Target, a MoaB/Mog domain-containing protein from Thermocladium (possibly one domain of it): MFKPSHESPRVEPVFGILIISDSRFRQYLNEGNYGDESGSAAMELLHGVGRTYNPVLVPNNPDSIRGAIATLQSMGANVIITIGGTGVGKRDITVDVVGKLCDKRVDGFGEAFRRLSEAELGPHAFMSRACACVVGDSIIFCLPGSPGAVKLAINSLIKPVILHLLGELIR

Starting binder, a 117-residue nanobody (VHH): QVQLQESGGGLVQAGGSLRLSCAASGSIFIGDIIGWYRQAPGKQRELVAVIQFRNTIYADSVKGRFTISRDNAKNTVYLQMDSLRPEDTAVYYCNALVQGPRPGDYWGQGTQVTVSS

Predicted complex (target, then binder):
């Protein structure tokens, strides 16, 4: 089976959304629901781009983050968007956990995200550790928790390139 | 649709042990939050213990005495309750917060645990 050197094969996106938040997790345990502006925004923006699973919520716990990523992959997610845990605080562990899973870093994503973020955040943009990593057959995008950050990443960076990127992963 | 069936409740003397089981049927996603809440007469329902993947969370009042575990092959969650005290007397409910493609909040019917002096 051969693929042309100048064209990537078409791969249908299957999106997993992982929300990482201790406070929302606590709310979920106590109330059976939680507020999810950022996950809802991601769902809306990805509509029509590919199959998108409802968000999965985990706390800032390495086993939970790894377990959720592995489970989403087993369900067929080839694009995983994590929301939360990209700062520099002690409890901001998403980038560190994903980094240990990472086969190939896609450094250009984080660079582009921070450059675009400067329009709204000025110098505070550099405090975000937002990143992208190839993990197995999936690309994982690690985003800040705010709805604004999620909308920026999806509209300006992920949607424009995701079909080509997925084709490149299996070439 | 998820159905939860608790078993293992009963009467036990203080200092004794019980093991509760919660058998789940229907669509269970491994990332679901499954565990135990309890309600004593006249009190609000309170968290006892939950498990998600390998992460376990316990109420302070039961840490060191109760252990939650899961058997994925049997789709069953267990609560091992040791060093039981009269204040542990309550109806114990299995709960599943199901996430992913088919979210929902599911409860068992409850099982009575009574700890006598």

The site on the target comprises helical residues (Phe25, Tyr28, Leu29, Ser64, Gly67, Ala68, Thr71, Leu72, Met75), a strand (Val56 to Val58) and nearby loop residues, including Tyr53, Asn54 and Asn61. The nanobody meets it with all three complementarity-determining regions (CDRs) and framework Tyr37. Numbering is sequential along each chain and follows no antibody scheme.

All structures and outcomes here come from computation, and none is an experimental measurement. Each design is made by editing the reference, meaning the best binder so far, and is compared with it. The starting nanobody is the first reference.

## Design 1: Asn55Arg

The CDR2 edit Asn55Arg is predicted to impair binding. Asn55 rests against target Asn61. The arginine is modelled in a different binding pose, where it forms a salt bridge with target Asp36, packs against and hydrogen-bonds to Tyr34, and bonds to the Pro55 backbone. These attractive pairings apparently do not compensate for leaving the original arrangement.

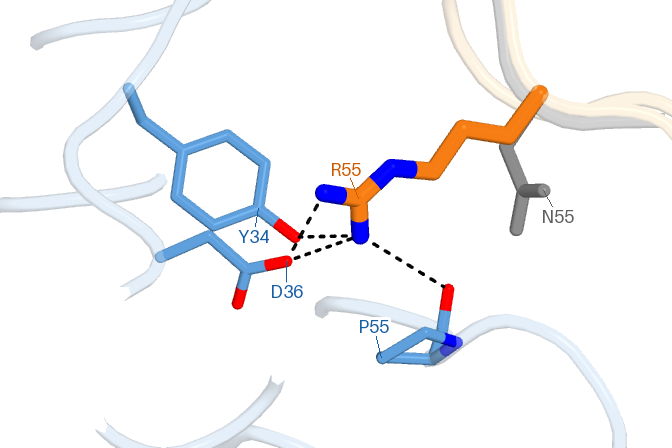
Asn55Arg near target Tyr34, Asp36 and Pro55, with the old binder laid onto the new pose, the old side chain in gray, the new one in orange and target residues in blue. The close-ups each come from a single predicted structure, whose polar contacts are dashed; the text follows the consensus of the predictions, so the two can differ.

## Design 2: Phe53Ile

With Phe53Ile in CDR2, the modelled interface deteriorates sharply. Phe53 lies on Gly67 and Ala68 of a target helix, whereas the variant cannot be placed with confidence. Such small residues leave a shallow surface that a flat ring probably covers better than a short, branched side chain.

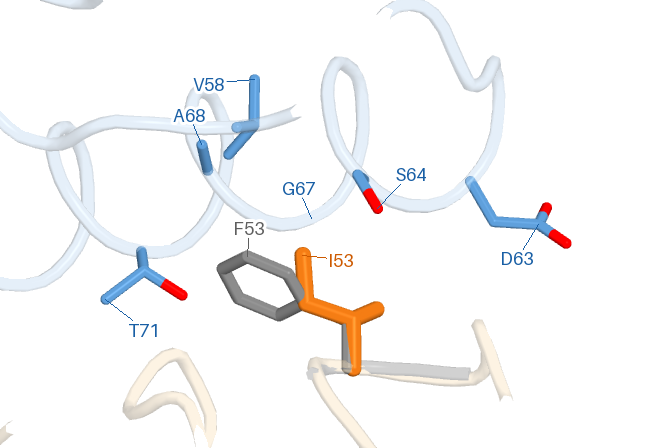
Phe53Ile, with the variant laid onto the earlier pose, near target Ser64, Gly67, Ala68 and Thr71.

## Design 3: Gly100Leu

Gly100Leu, in CDR3, is predicted to be tolerated, with no appreciable gain or loss. The glycine backbone hydrogen-bonds to target Asn54. With leucine the nanobody docks differently, and the new side chain meets target Phe25. One arrangement seems to be exchanged for another of similar merit, and the reference is unchanged.

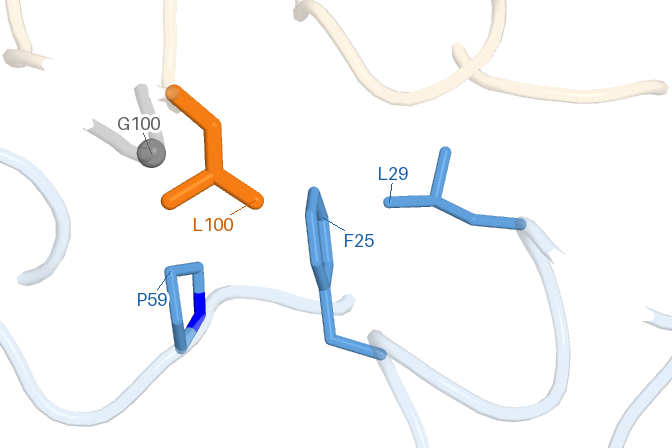
Gly100Leu near target Phe25, Leu29 and Pro59, with the old binder laid onto the new pose.

## Design 4: Gln52Trp

The CDR2 edit Gln52Trp yields a much poorer predicted binder. Gln52 hydrogen-bonds to the backbone of target Leu57, and no reliable pose emerges for the tryptophan variant. The bulky indole is probably unable to fit where the slender amide reaches the strand.

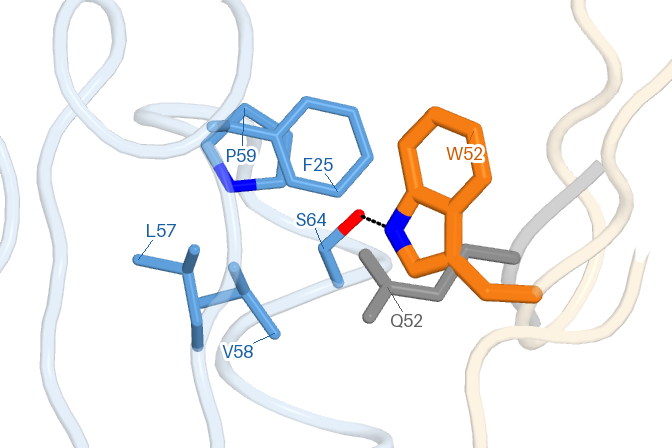
Gln52Trp beside target Phe25, Leu57, Val58 and Pro59.

## Design 5: Gly100Ser

Gly100Ser comes out behind in the prediction. The nanobody adopts another pose, the backbone bond from position 100 to target Asn54 disappears, and the serine finds no consistent partner. Unlike leucine, it offers little nonpolar surface, which may be why nothing makes up for the loss.

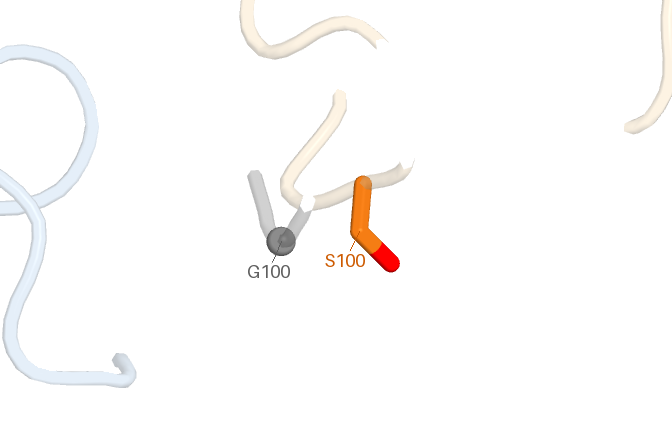
Gly100Ser, with the old binder laid onto the new pose and no target residue near enough to draw.

## Design 6: Phe53Gly

Phe53Gly is predicted to be damaging. Removing the ring takes away its packing on target Gly67 and Ala68, and in the resulting new pose the glycine backbone hydrogen-bonds to target Tyr28. As with isoleucine, this suggests that the ring helps hold CDR2 against the helix.

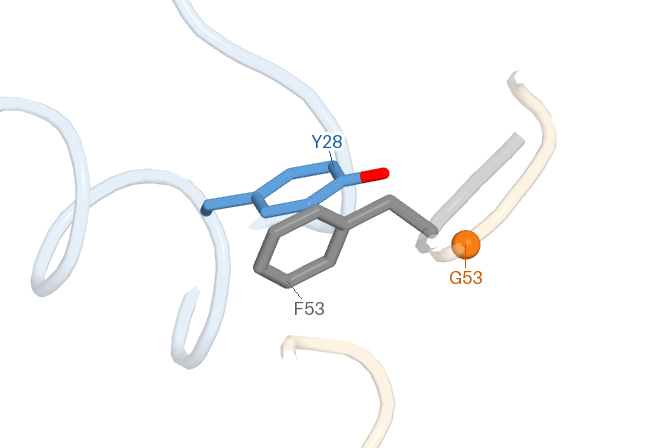
Phe53Gly and target Tyr28, with the old binder laid onto the new pose.

## Design 7: Gly31Ala, Pro101Leu and Asp105Asn

When Gly31Ala in CDR1 is combined with Pro101Leu and Asp105Asn in CDR3, the modelled interface improves. Pro101 only grazes target Asn54, whereas Leu101 packs against target Tyr53 and Met75, a nonpolar pair well suited to it. Ala31 brushes target Val56 and Thr71, where glycine has no stable contact, and position 105 stays in marginal contact with target Gly32.

Elsewhere, binder Pro103 settles onto target Asn54, and binder Phe29 leaves target Thr71 and Met75. The leucine makes the most conspicuous new contacts, but the gain cannot be assigned to any single edit. All three are carried forward in the new reference.

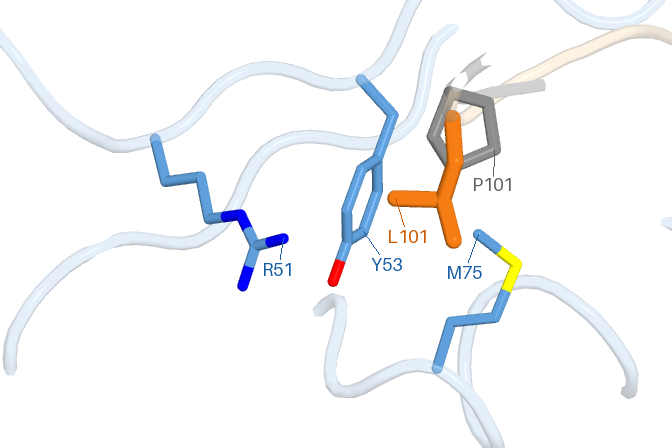
Pro101Leu beside target Arg51, Tyr53 and Met75.

## Design 8: Phe53Gly

In the new reference, Phe53Gly is predicted to impair binding severely. Here the ring covers target Ser64 as well as Gly67 and Ala68, while glycine makes only a glancing contact with target Tyr28. The pose shifts, binder Ile33 loses target Tyr28 and Leu29, and binder Leu97 also loses Leu29. The ring thus appears to support packing well beyond its own patch.

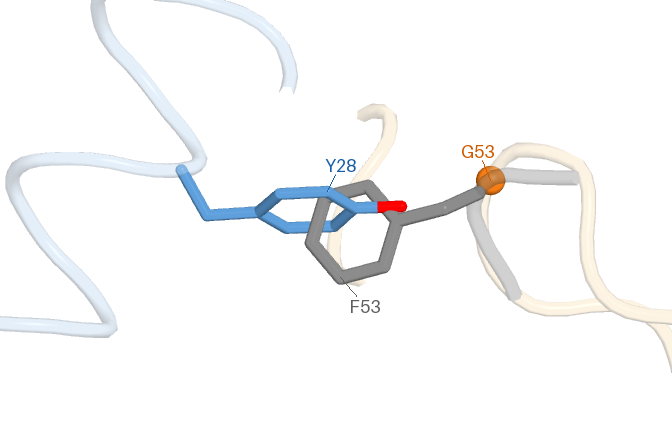
Phe53Gly near target Tyr28, with the old binder laid onto the new pose.

## Design 9: Gln99Leu

The CDR3 edit Gln99Leu falls far behind in the prediction. Gln99 packs against target Tyr28, Val56 and Leu57 and hydrogen-bonds to the Leu57 backbone. The leucine variant has no well-defined pose. Its side chain is of similar size but cannot form hydrogen bonds, so it would probably leave the target backbone without a polar partner.

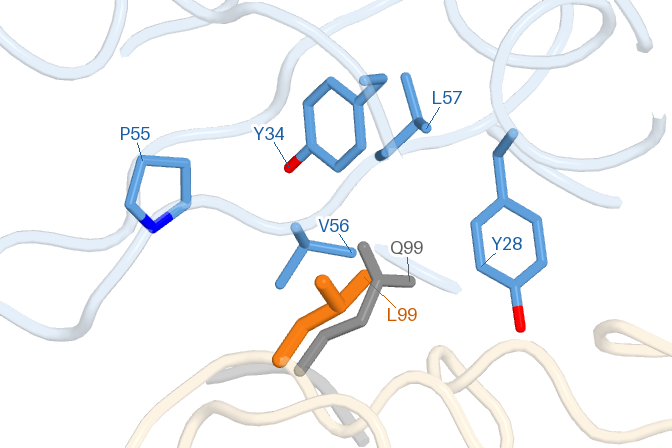
Gln99Leu among target Tyr28, Pro55, Val56 and Leu57.

## Design 10: Gly100Leu

Applied to the current reference, Gly100Leu is predicted to be advantageous. Position 100 keeps its backbone hydrogen bonds to target Asn54, including a main-chain pairing, and the leucine adds nonpolar packing on target Val56 and Met75. Binder Ile33 loses its contact with target Leu29.

The same edit is neutral in design 3, where the pose changes. The edits of design 7 may seat CDR3 so that leucine can add contacts without displacing the backbone. This design becomes the reference.

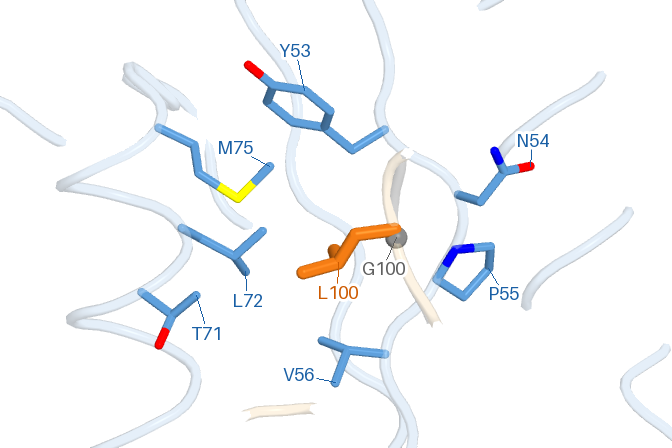
Gly100Leu near target Asn54, Val56, Leu72 and Met75.

## Design 11: Leu97Trp

The modelled interface deteriorates with Leu97Trp in CDR3. Both side chains pack against target Tyr28, so the larger ring gains no further partner. The contacts do not explain the decline, although a rigid indole may be awkward to accommodate here.

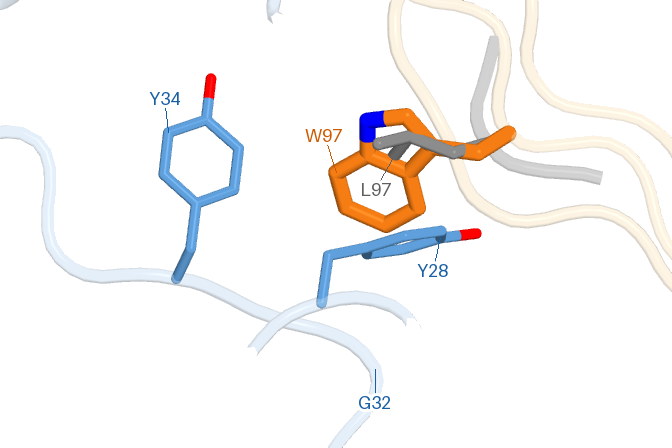
Leu97Trp beside target Tyr28, Gly32 and Tyr34.

## Design 12: Asn95Ile

Asn95Ile, at the base of CDR3, leaves predicted binding essentially unchanged. Neither side chain touches the target consistently. Binder Ile33 and Tyr37 gain packing on target Leu29, and binder Gln52 on target Phe25, but these indirect changes bring no net benefit. The edit is not carried forward.

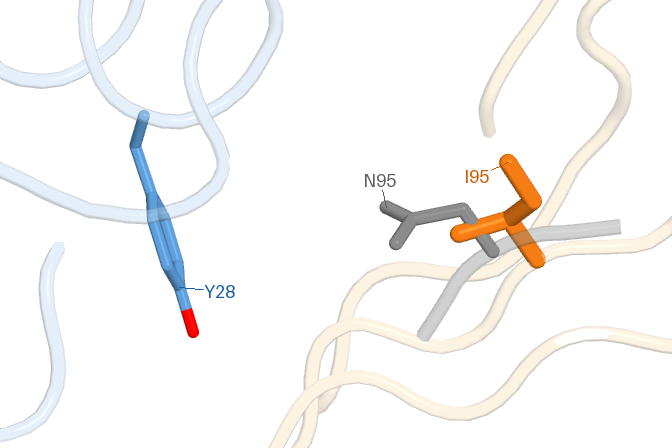
Asn95Ile and target Tyr28.

## Design 13: Gln99Val

Gln99Val is predicted to be highly damaging. Glutamine's packing on target Val56 and Leu57 and its bond to the Leu57 backbone give way to packing on target Tyr28 and a bond from the valine backbone to target Asn54. As the pose shifts, binder Leu100 loses a hydrogen bond to Asn54, and binder Leu101 and Pro103 lose their packing on Tyr53 and Asn54, respectively. A short, nonpolar side chain seems unable to keep the loop in register.

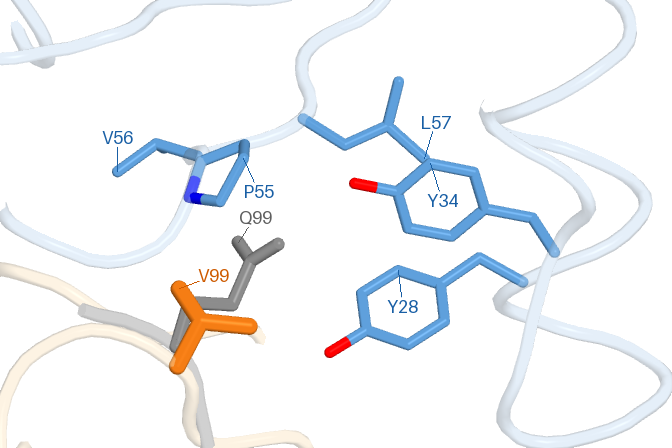
Gln99Val among target Tyr28, Val56 and Leu57.

## Design 14: Gln99Glu

Gln99Glu makes a far poorer predicted binder. Glutamate still hydrogen-bonds to the target Leu57 backbone and packs against Val56, with packing on Tyr28 replacing that on Leu57. So small a change in contacts does not account for the outcome. A plausible cause is chemical: the carboxylate cannot donate a hydrogen bond as the amide can, and its charge is costly to bury among nonpolar residues.

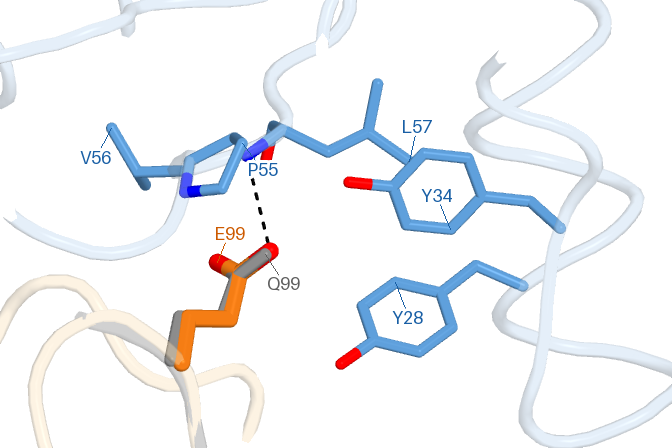
Gln99Glu beside target Tyr28, Pro55, Val56 and Leu57.

## Design 15: Gln99Ser, Leu100Ile and Leu101His

Together, the CDR3 edits Gln99Ser, Leu100Ile and Leu101His come out far behind in the prediction. Ser99 still touches target Val56 but bonds to the backbone of Pro55 instead of Leu57. Ile100 packs on target Tyr53, Val56 and Met75 yet lacks the backbone bonds to Asn54, and His101 has no lasting contact where leucine meets Tyr53 and Met75.

Binder Phe29, Ala31 and Ile33 gain packing on target Met75, Thr71 and Leu57, respectively, while binder Asn55 leaves target Asn61. The loss of Gln99 is a likely contributor, given the other variants there, but the three effects cannot be separated.

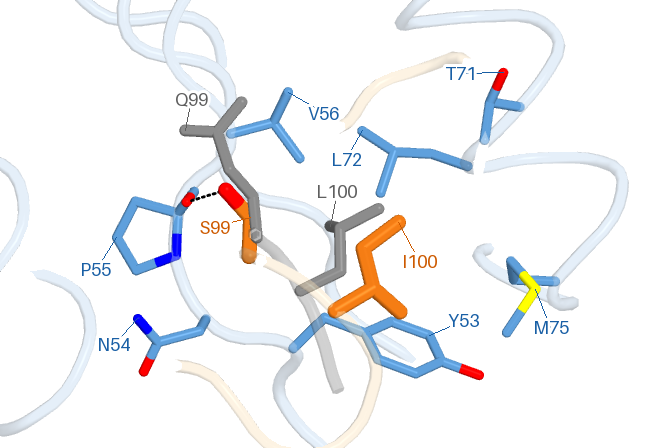
Leu100Ile and Gln99Ser near target Tyr53, Asn54, Pro55, Val56 and Met75.

## Design 16: Ala31Leu, Gln52Asn and Asn55Thr

Combining Ala31Leu in CDR1 with Gln52Asn and Asn55Thr in CDR2 is predicted to impair binding greatly. Leu31 packs on target Val56, Ala68 and Thr71, well beyond alanine's light touch, and binder Leu100 gains target Tyr53 and Leu72. However, the shorter Asn52 rests on target Phe25 without bonding to the Leu57 backbone, and Thr55 only skims target Asn61 and Ser64, replacing firmer contact with Asn61. The added packing may not offset the weakened CDR2 contacts, though no edit is isolated here.

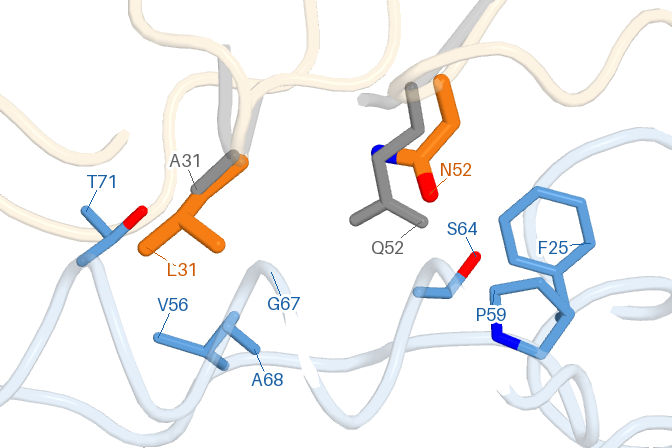
Gln52Asn and Ala31Leu near target Phe25, Val56, Ala68 and Thr71.

## Design 17: Gln99Phe

With Gln99Phe, the modelled interface deteriorates drastically. The ring keeps the packing on target Val56 and Leu57 and extends it to Tyr34 and Pro55, but cannot hydrogen-bond to the Leu57 backbone. Broader contact appears to be no substitute for a neutral amide at this position.

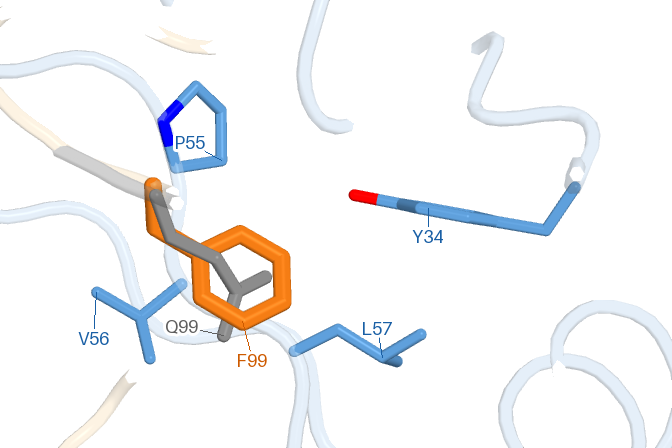
Gln99Phe among target Tyr34, Pro55, Val56 and Leu57.

## Design 18: Leu97Lys

Leu97Lys gives a better predicted binder. Leucine packs only against target Tyr28, whereas lysine reaches both Tyr28 and Leu29. No salt bridge appears. The flexible hydrocarbon stem probably follows the helix surface better than leucine or tryptophan, with the charged tip free to remain in solvent. The edit is kept.

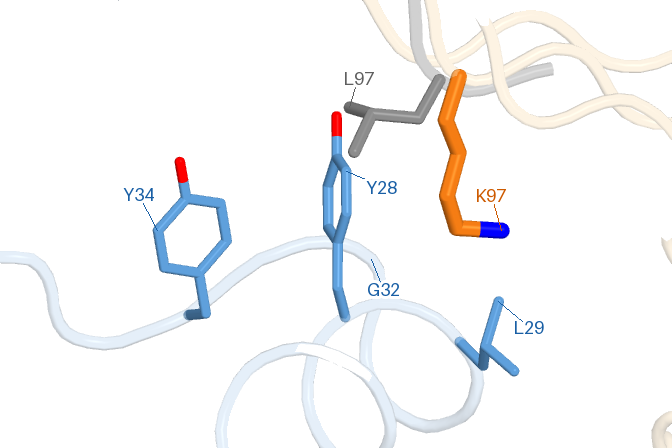
Leu97Lys beside target Tyr28, Leu29, Gly32 and Tyr34.

## The resulting binder

Design 18 is the best overall and carries Gly31Ala, Leu97Lys, Gly100Leu, Pro101Leu and Asp105Asn. Its interface is modelled with confidence, and it is a far better predicted binder than the starting nanobody.

Final sequence: QVQLQESGGGLVQAGGSLRLSCAASGSIFIADIIGWYRQAPGKQRELVAVIQFRNTIYADSVKGRFTISRDNAKNTVYLQMDSLRPEDTAVYYCNAKVQLLRPGNYWGQGTQVTVSS

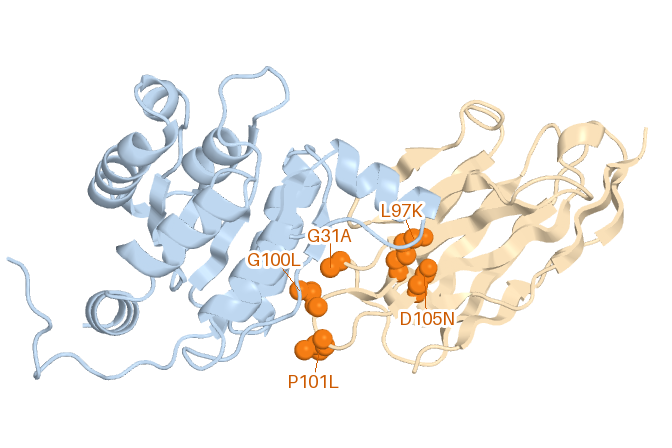
The whole final complex, with the target in pale blue, the binder in pale orange and side chains that differ from the start as orange spheres.

## What the predictions favor

At the target's strand, the predictions favor glutamine at binder positions 52 and 99, both hydrogen-bonding to the Leu57 backbone. Position 99 appears to need length, neutrality and hydrogen bonding together, since leucine, valine, phenylalanine and glutamate all fare much worse. Binder position 53 favors an aromatic ring over target Ser64, Gly67 and Ala68, with binder Asn55 alongside on target Asn61.

The target patch of Tyr53, Val56 and Met75 suits leucines at binder positions 100 and 101, provided the backbone at 100 stays bonded to target Asn54. The support for Leu101 comes only from combined edits. On the target helix bearing Phe25, Tyr28 and Leu29, a long, flexible lysine is favored at binder position 97, joining binder Ile33, Tyr37, Val50 and Ile57, which are never edited.

The predictions argue against tryptophan at binder positions 52 and 97, isoleucine or glycine at 53, arginine at 55 and serine at 100. More generally, they disfavor extra packing or a new salt bridge that comes at the cost of the pose or of the hydrogen bonds to the target backbone.